Interviewer: The target is a bacterial CheC-like protein domain-containing protein.

Target sequence: MDTKAGQILERIAVTSLEKCVAKLSRISAGKWSVADARVSCRSMEEAIRDHAAHRGTGAAVYFDVKGEYPFTSMVIFRPEDIDTISRGFMGFSFSKLPSLNQAQELLLSELGNIILNALISSLSNTLKQSFLPTAPKCVQGETQYLLEALWTAVGRSGRHSLVTVTLDLQCDRTVTRSEVIALIPESMEKALVAAEVEGENK

Starting minibinder sequence: MTPEEYAREAVREAMLYVVRMLRVYVFNGDKENARRLRRWVEENERGLRELVRGNRELEEVLSLFLRKARKIAEAMSQ

The two are predicted to dock like this:
Amino acid sequence: MDTKAGQILERIAVTSLEKCVAKLSRISAGKWSVADARVSCRSMEEAIRDHAAHRGTGAAVYFDVKGEYPFTSMVIFRPEDIDTISRGFMGFSFSKLPSLNQAQELLLSELGNIILNALISSLSNTLKQSFLPTAPKCVQGETQYLLEALWTAVGRSGRHSLVTVTLDLQCDRTVTRSEVIALIPESMEKALVAAEVEGENK
Amino acid sequence: MTPEEYAREAVREAMLYVVRMLRVYVFNGDKENARRLRRWVEENERGLRELVRGNRELEEVLSLFLRKARKIAEAMSQ
Repeated sequence: MDTKAGQILERIAVTSLEKCVAKLSRISAGKWSVADARVSCRSMEEAIRDHAAHRGTGAAVYFDVKGEYPFTSMVIFRPEDIDTISRGFMGFSFSKLPSLNQAQELLLSELGNIILNALISSLSNTLKQSFLPTAPKCVQGETQYLLEALWTAVGRSGRHSLVTVTLDLQCDRTVTRSEVIALIPESMEKALVAAEVEGENK
Repeated sequence: MTPEEYAREAVREAMLYVVRMLRVYVFNGDKENARRLRRWVEENERGLRELVRGNRELEEVLSLFLRKARKIAEAMSQ
């Protein structure tokens, strides 16, 4: 990924996610903020390796995006963060209500969906293109395994740039770290750069 | 379906409604949707509370989601 495309993606991610989490904070027990939003050009192998340290059951919310620049994206919630996310949003940990684990999964699924759609809407506006996300799916498992499954599904050797956006969410003096991961086709990177150049010349 | 199974399904459907109103709040919040959500709470709270009476777990979950629904409606009204 060239430096200009990376800078554009970081700007889009910060802007869209700041607006999104500001709204979520108004209705949450905790305070959500974007503490750091970074776009990295890491290999999928490096991303999978980084998740080996997060043992336990995490969650991923993902969907495929159709349109001119099809891609797959997910939000990963680390095992150690899930209770804090639920407490920060609801004021209560669903782990105290084990027969209602569905309520926690529903919340995580919708939070992931909202985060992903905020980013996709900003990409759509920037590129003047319709993006058609499929219905989101929420899966639980070790995050390393969830990433391996994503990479296998997109064909492992396709020409994509890995974009990782790290979103820090603060609740009760605890900072959680969610990752938005997208496999961005090279054609979308070029289109983002082209759209930025056109805007500068107008 | 047992009465307990009906109560769990009713709470699940209420949770789905409230959780999905998060998208409306974030992406399409306005005073009309705020009034719709407030009305939904007003029309459904008594029946849902009666349905879950005696089940402490479901009573607590219902209270959490109804409180969240009211907070979302308030935020949409601004």

Designer: All structures and outcomes here are computed, with each effect judged by a prediction model's interface score and nothing measured in a lab.

Interviewer: With the starting design as the reference, how does the mutant F27Y, L48F fare?

Designer: It is predicted to diminish binding sharply. Binder Phe27, on helix 1, rests against target Ile114, Asn117 and Ala118, whereas tyrosine only grazes that area. Its added hydroxyl may fit poorly there. Binder position 48, on helix 2, has no lasting target contact in either form, but its replacement could matter through the fold.

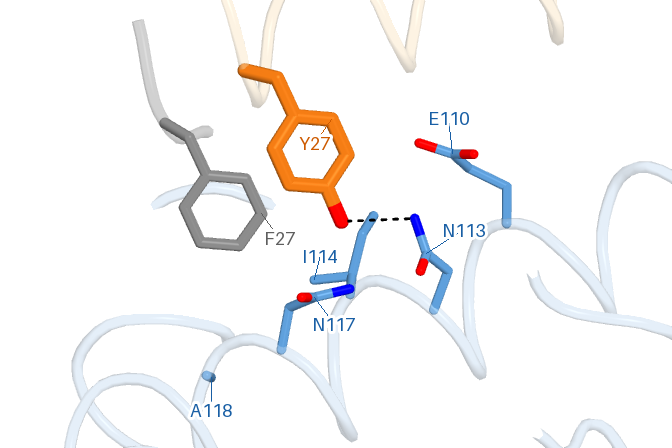
F27Y is shown with the old side chain in gray, the new one in orange, and target residues, including Ile114, Asn117 and Ala118, in blue. Only one of the repeated predictions is pictured each time, with dashes for its possible hydrogen bonds; the discussion ignores those that don't recur across predictions.

Interviewer: What about K68V with K71V?

Designer: That mutant underperforms badly in silico. On helix 3, binder Lys68 hydrogen-bonds to the target backbone at Ile27 and Phe89, and binder Lys71 does so at Ser28. Valine side chains cannot make these bonds, and the binder sits differently, with its Val68 against target Met90, Leu106 and Leu107, and its Val71 against target Gln102 and Ala103.

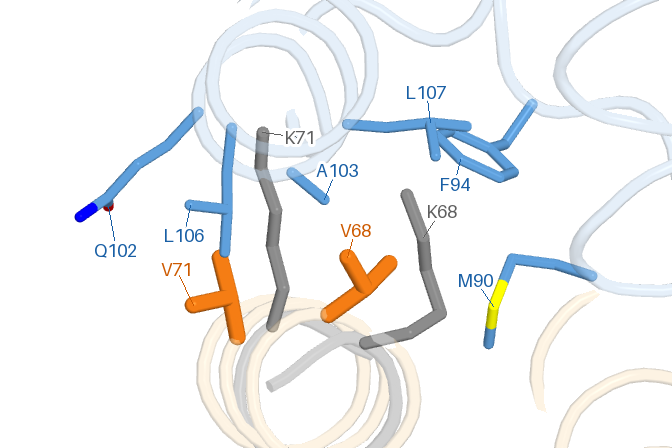
K68V and K71V appear near target Met90, Gln102, Ala103, Leu106 and Leu107, with the old binder overlaid on the new pose.

Interviewer: And K68A with Q78D?

Designer: This is expected to be a far weaker binder. Alanine lacks the reach and bonding group of binder Lys68, while the other replacement alters binder Gln78, a loop residue that hydrogen-bonds to target Arg26. The mutant cannot be placed reliably on the target, so its new contacts are unknown.

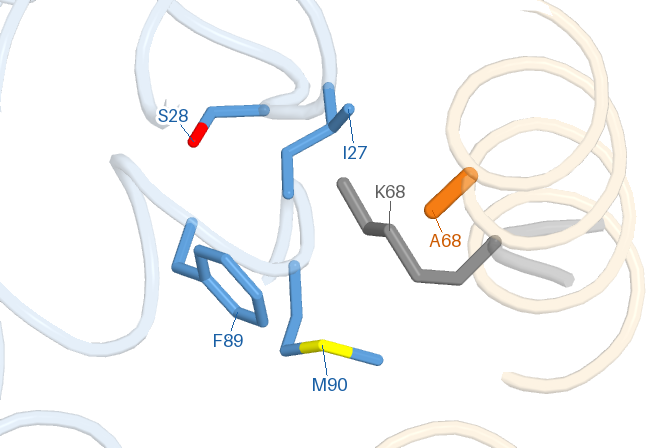
K68A is shown with target Ile27, Ser28, Phe89 and Met90.

Interviewer: How do E57K and A75L compare with the reference?

Designer: They are about level with it by the score. On helix 3, binder Lys57 still touches target Leu97 but lacks the glutamate's hydrogen bond to target Ser99. Binder Leu75 reaches target Arg26, which alanine only brushes. These changes may be minor or may cancel, and neither is kept.

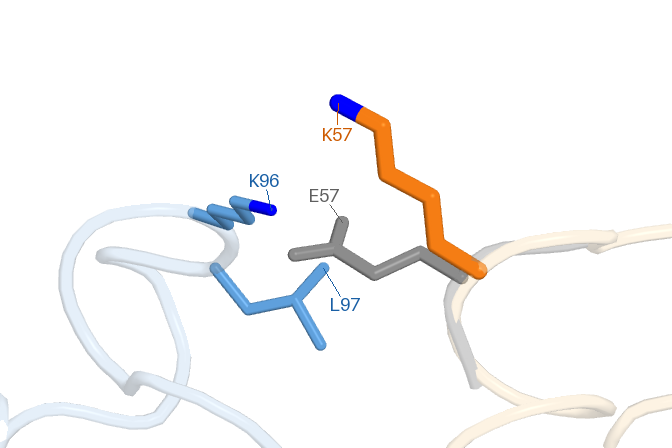
E57K appears beside target Lys96 and Leu97, with the old binder overlaid on the new pose.

Interviewer: What happens with F27Y and V61I?

Designer: The pair is expected to hurt. Binder Tyr27 contacts target Ile114 and hydrogen-bonds to its backbone, but gives up phenylalanine's packing against target Asn117 and Ala118. On helix 3, binder Ile61 keeps target Leu97 and loses Leu100. The new hydrogen bond apparently does not repay the lost packing.

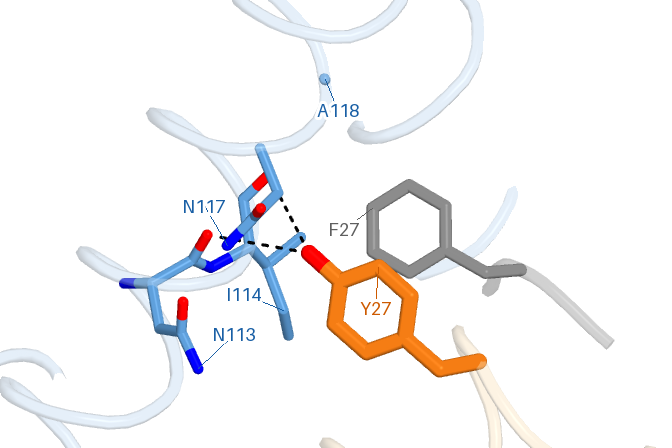
F27Y is shown among target Asn113, Ile114, Asn117 and Ala118.

Interviewer: And L16E with V61I?

Designer: Predicted binding is essentially unchanged, so the reference stays. On helix 1, binder Glu16 lies against target Leu106 as leucine does, plausibly using the nonpolar stem of its side chain. Binder Ile61 retains valine's contacts with target Leu97 and Leu100. This tolerance points to F27Y as the likelier problem in the previous mutant.

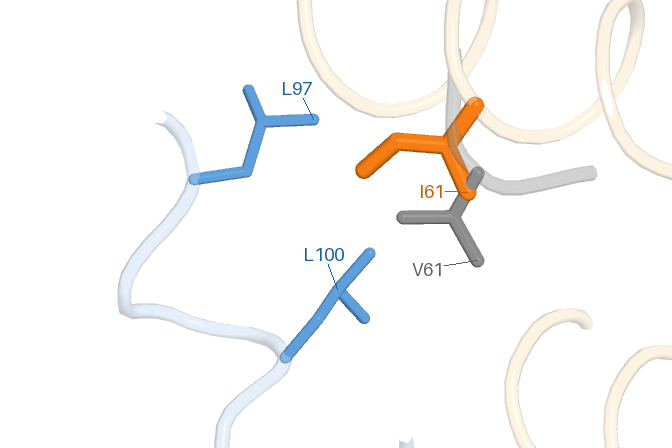
V61I is shown beside target Leu97 and Leu100.

Interviewer: What do Y25I and V26W do?

Designer: Together they are far inferior by the score. Binder Tyr25, on helix 1, lies against target Lys23 and Ile27 and hydrogen-bonds to the backbone of that lysine. Isoleucine makes no consistent contact. Binder Trp26 adds target Leu24 and Ile27 to valine's partners, Lys23 and Ile114, but lacks the backbone hydrogen bond to Lys23. Touching more residues seems not to replace those specific interactions.

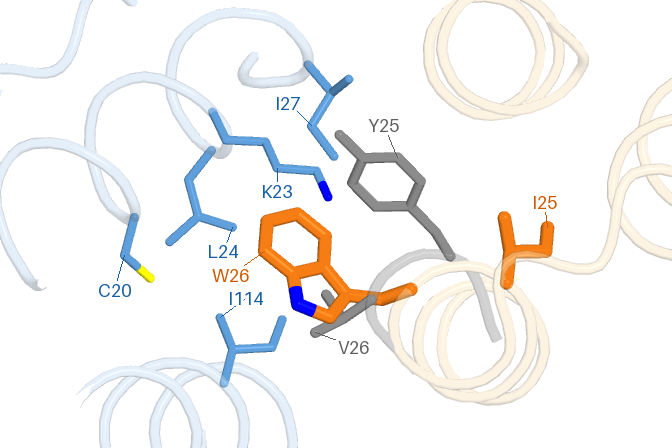
Y25I and V26W appear near target Lys23, Leu24, Ile27 and Ile114, with the old binder overlaid on the new pose.

Interviewer: How about K71S with I72F?

Designer: This mutant underperforms in silico. Binder Ser71 loses lysine's contact with target Ile27 and its hydrogen bond to the target backbone at Ser28. Next door, binder Phe72 still meets target Ile27. Serine's short reach is a plausible cause, although the bulkier ring could contribute.

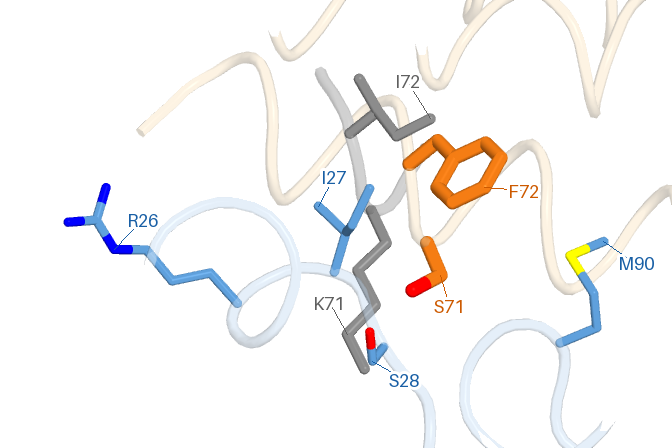
K71S and I72F are shown with target Arg26, Ile27, Ser28 and Met90.

Interviewer: And F65L with I72S?

Designer: They are expected to hurt greatly. On helix 3, binder Phe65 presses against target Met90 and Phe94, while leucine only skims Met90 and Phe92. Binder Ser72 hardly reaches target Ile27, isoleucine's partner, and binder Tyr25 loses its hold on target Lys23. The smaller side chains probably leave this hydrophobic surface poorly covered.

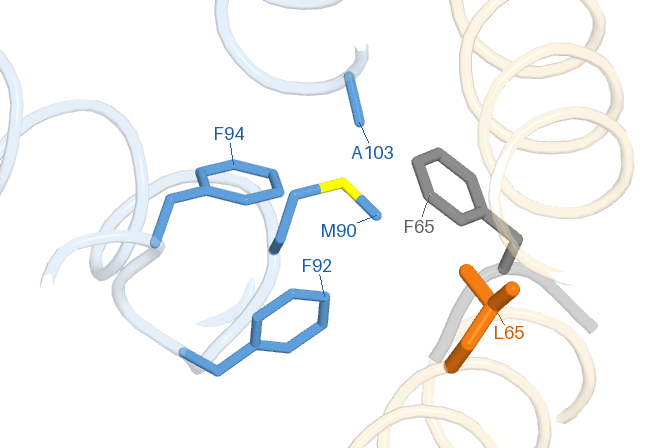
F65L is shown near target Met90, Phe92, Phe94 and Ala103.

Interviewer: What is the result for V19D and R23Y?

Designer: They are predicted to diminish binding severely. In the reference, both helix 1 residues meet target Glu110, binder Val19 through packing and binder Arg23 through a salt bridge. The replacements remove the positive partner and put a negative charge nearby. Repulsion is a reasonable guess, but the mutant has no dependable predicted placement to check it against.

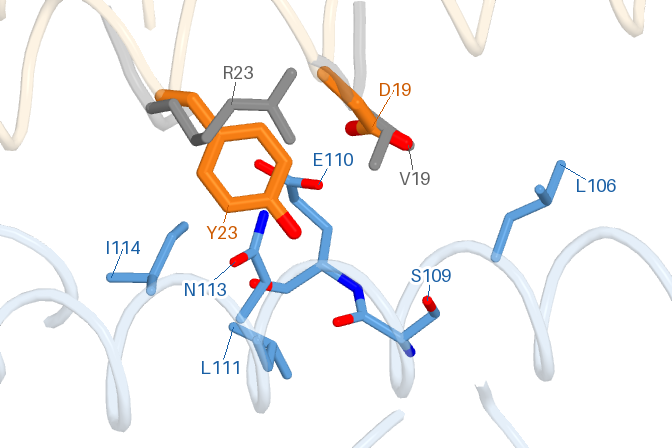
V19D and R23Y appear near target Leu106, Glu110 and Ile114, with the mutant overlaid on the earlier design's pose.

Interviewer: What about V26Y with E57N?

Designer: This mutant is expected to be a much stronger binder, and it becomes the reference. Binder Tyr26 keeps valine's contacts with target Lys23 and Ile114, including the backbone hydrogen bond, and extends to target Cys20. Binder Leu16 also gains target Gln102 and Ala103. Binder Asn57 loses the bond to target Ser99 and only brushes Leu97, so the ring looks the likelier contributor, though it is not tested alone.

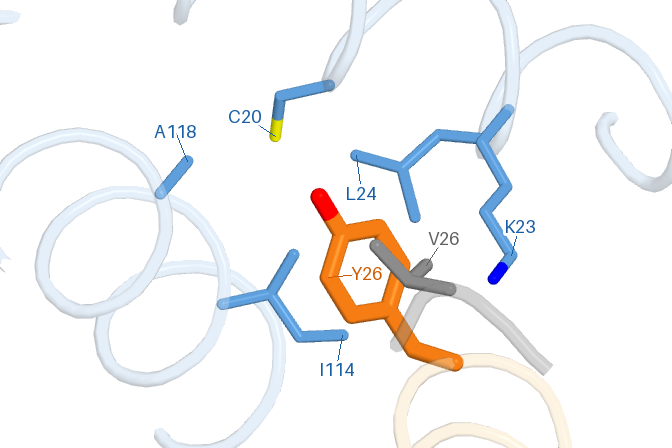
V26Y is shown among target Cys20, Lys23, Leu24, Ile114 and Ala118.

Interviewer: From that reference, how do Y26V and K71V fare?

Designer: They are far inferior by the score. Binder Val26 touches target Leu24 and Ile114 but loses the ring's packing against Cys20 and Lys23. Binder Val71 keeps target Ile27 without the hydrogen bond to Ser28. Either loss could matter, so the binder retains Tyr26 and Lys71.

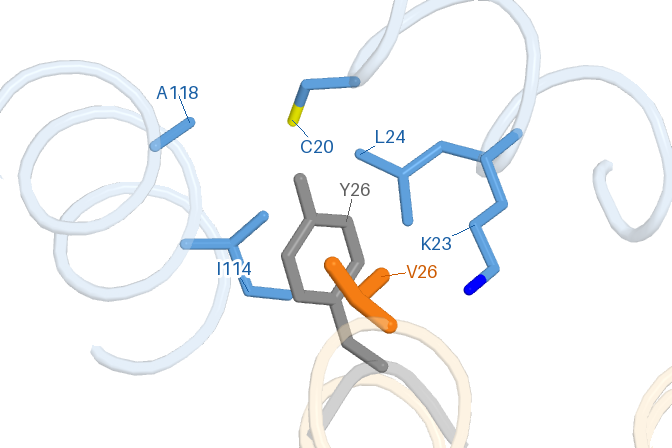
Y26V is shown with target Cys20, Lys23, Leu24 and Ile114.

Interviewer: And L16E with F27Y?

Designer: The pair is predicted to diminish binding. Binder Glu16 keeps target Ala103 and Leu106 but drops Gln102, while binder Tyr27 keeps target Ile114 but drops Asn117. F27Y has now fallen short with three different partners, which suggests that this patch prefers a ring without the hydroxyl.

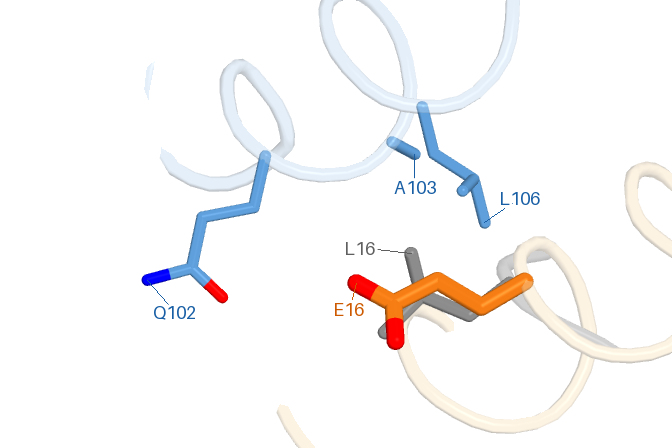
L16E is shown beside target Gln102, Ala103 and Leu106.

Interviewer: What do N57E and K68L give?

Designer: That mutant outperforms the reference in silico and takes its place. Binder Glu57 again rests against target Leu97. Binder Leu68 gives up lysine's hydrogen bonds to the target backbone and nestles against target Ile27 and Met90. Leucine may cover these nonpolar residues without the cost of burying a charge, where valine and alanine may be too short. Each of those replacements comes with a second one, so this remains an inference.

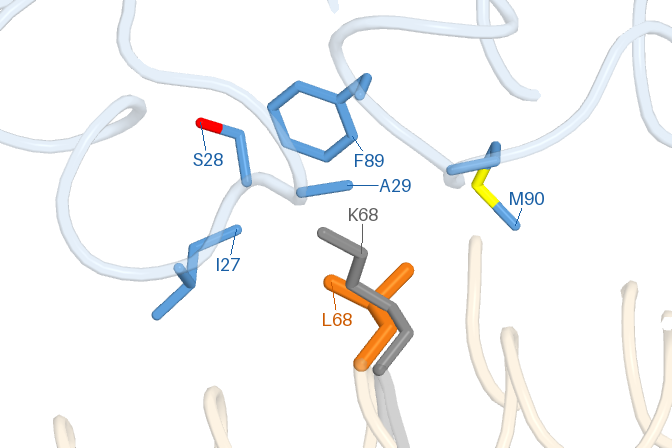
K68L is shown near target Ile27, Ser28, Phe89 and Met90.

Interviewer: How about L22K with Y25L?

Designer: This is expected to be a much weaker binder. On helix 1, binder Lys22 keeps leucine's contact with target Phe89, adds Met90, and hydrogen-bonds to the target backbone at Ile27 and Phe89. Binder Leu25, however, loses tyrosine's grip on target Lys23 and Ile27. That loss, the cost of burying lysine, or both may outweigh the new bonds.

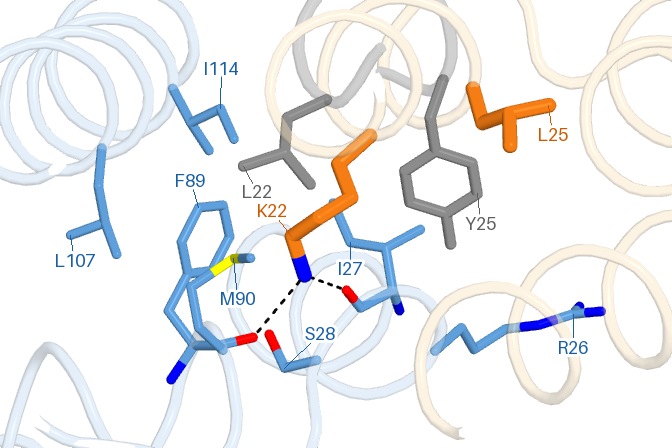
L22K and Y25L are shown with target Arg26, Ile27, Phe89 and Met90.

Interviewer: Which design ranks highest overall?

Designer: The one carrying V26Y and K68L, with binder position 57 back at its starting glutamate. It is far superior to the start by the score, and its interface is predicted with confidence.

Its sequence is: MTPEEYAREAVREAMLYVVRMLRVYYFNGDKENARRLRRWVEENERGLRELVRGNRELEEVLSLFLRLARKIAEAMSQ

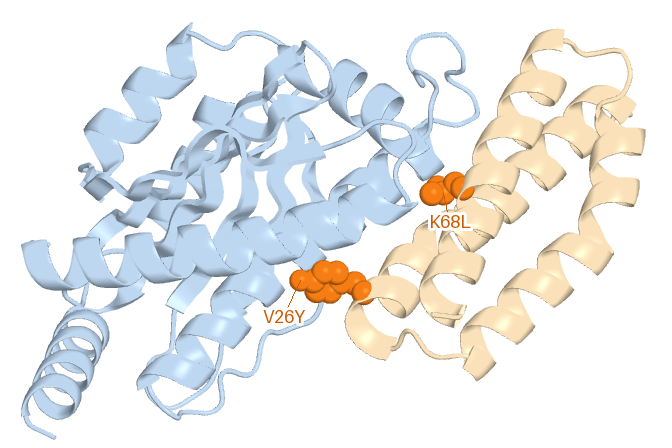
The whole final complex shows the target in pale blue and the binder in pale orange, with the V26Y and K68L side chains as orange spheres.

Interviewer: What does this target want from a binder?

Designer: The predictions favor three adjacent aromatic residues on helix 1. Binder Tyr25 bonds to the backbone of target Lys23, binder Tyr26 spans target Cys20, Lys23 and Ile114, and binder Phe27 covers target Ile114 and Asn117. Binder Arg23 supplies a positive charge for target Glu110, while the binder's nonpolar Met15, Leu16, Val19 and Leu22 cover the surface around target Phe89, Met90, Ala103 and Leu106.

On binder helix 3, they favor hydrophobic Leu68 and Ile72 against target Ile27, and the long Lys71 reaching the backbone of target Ser28. Binder Phe65 also seems worth keeping, although the final contacts do not explain why. Binder positions 57 and 61 appear more tolerant.

Since all replacements come in pairs, the warnings about individual residues are tentative. In the binder, the predictions disfavor aliphatic residues at 25, tyrosine at 27, very short side chains at 68, 71 or 72, and an acid at 19 combined with the loss of Arg23.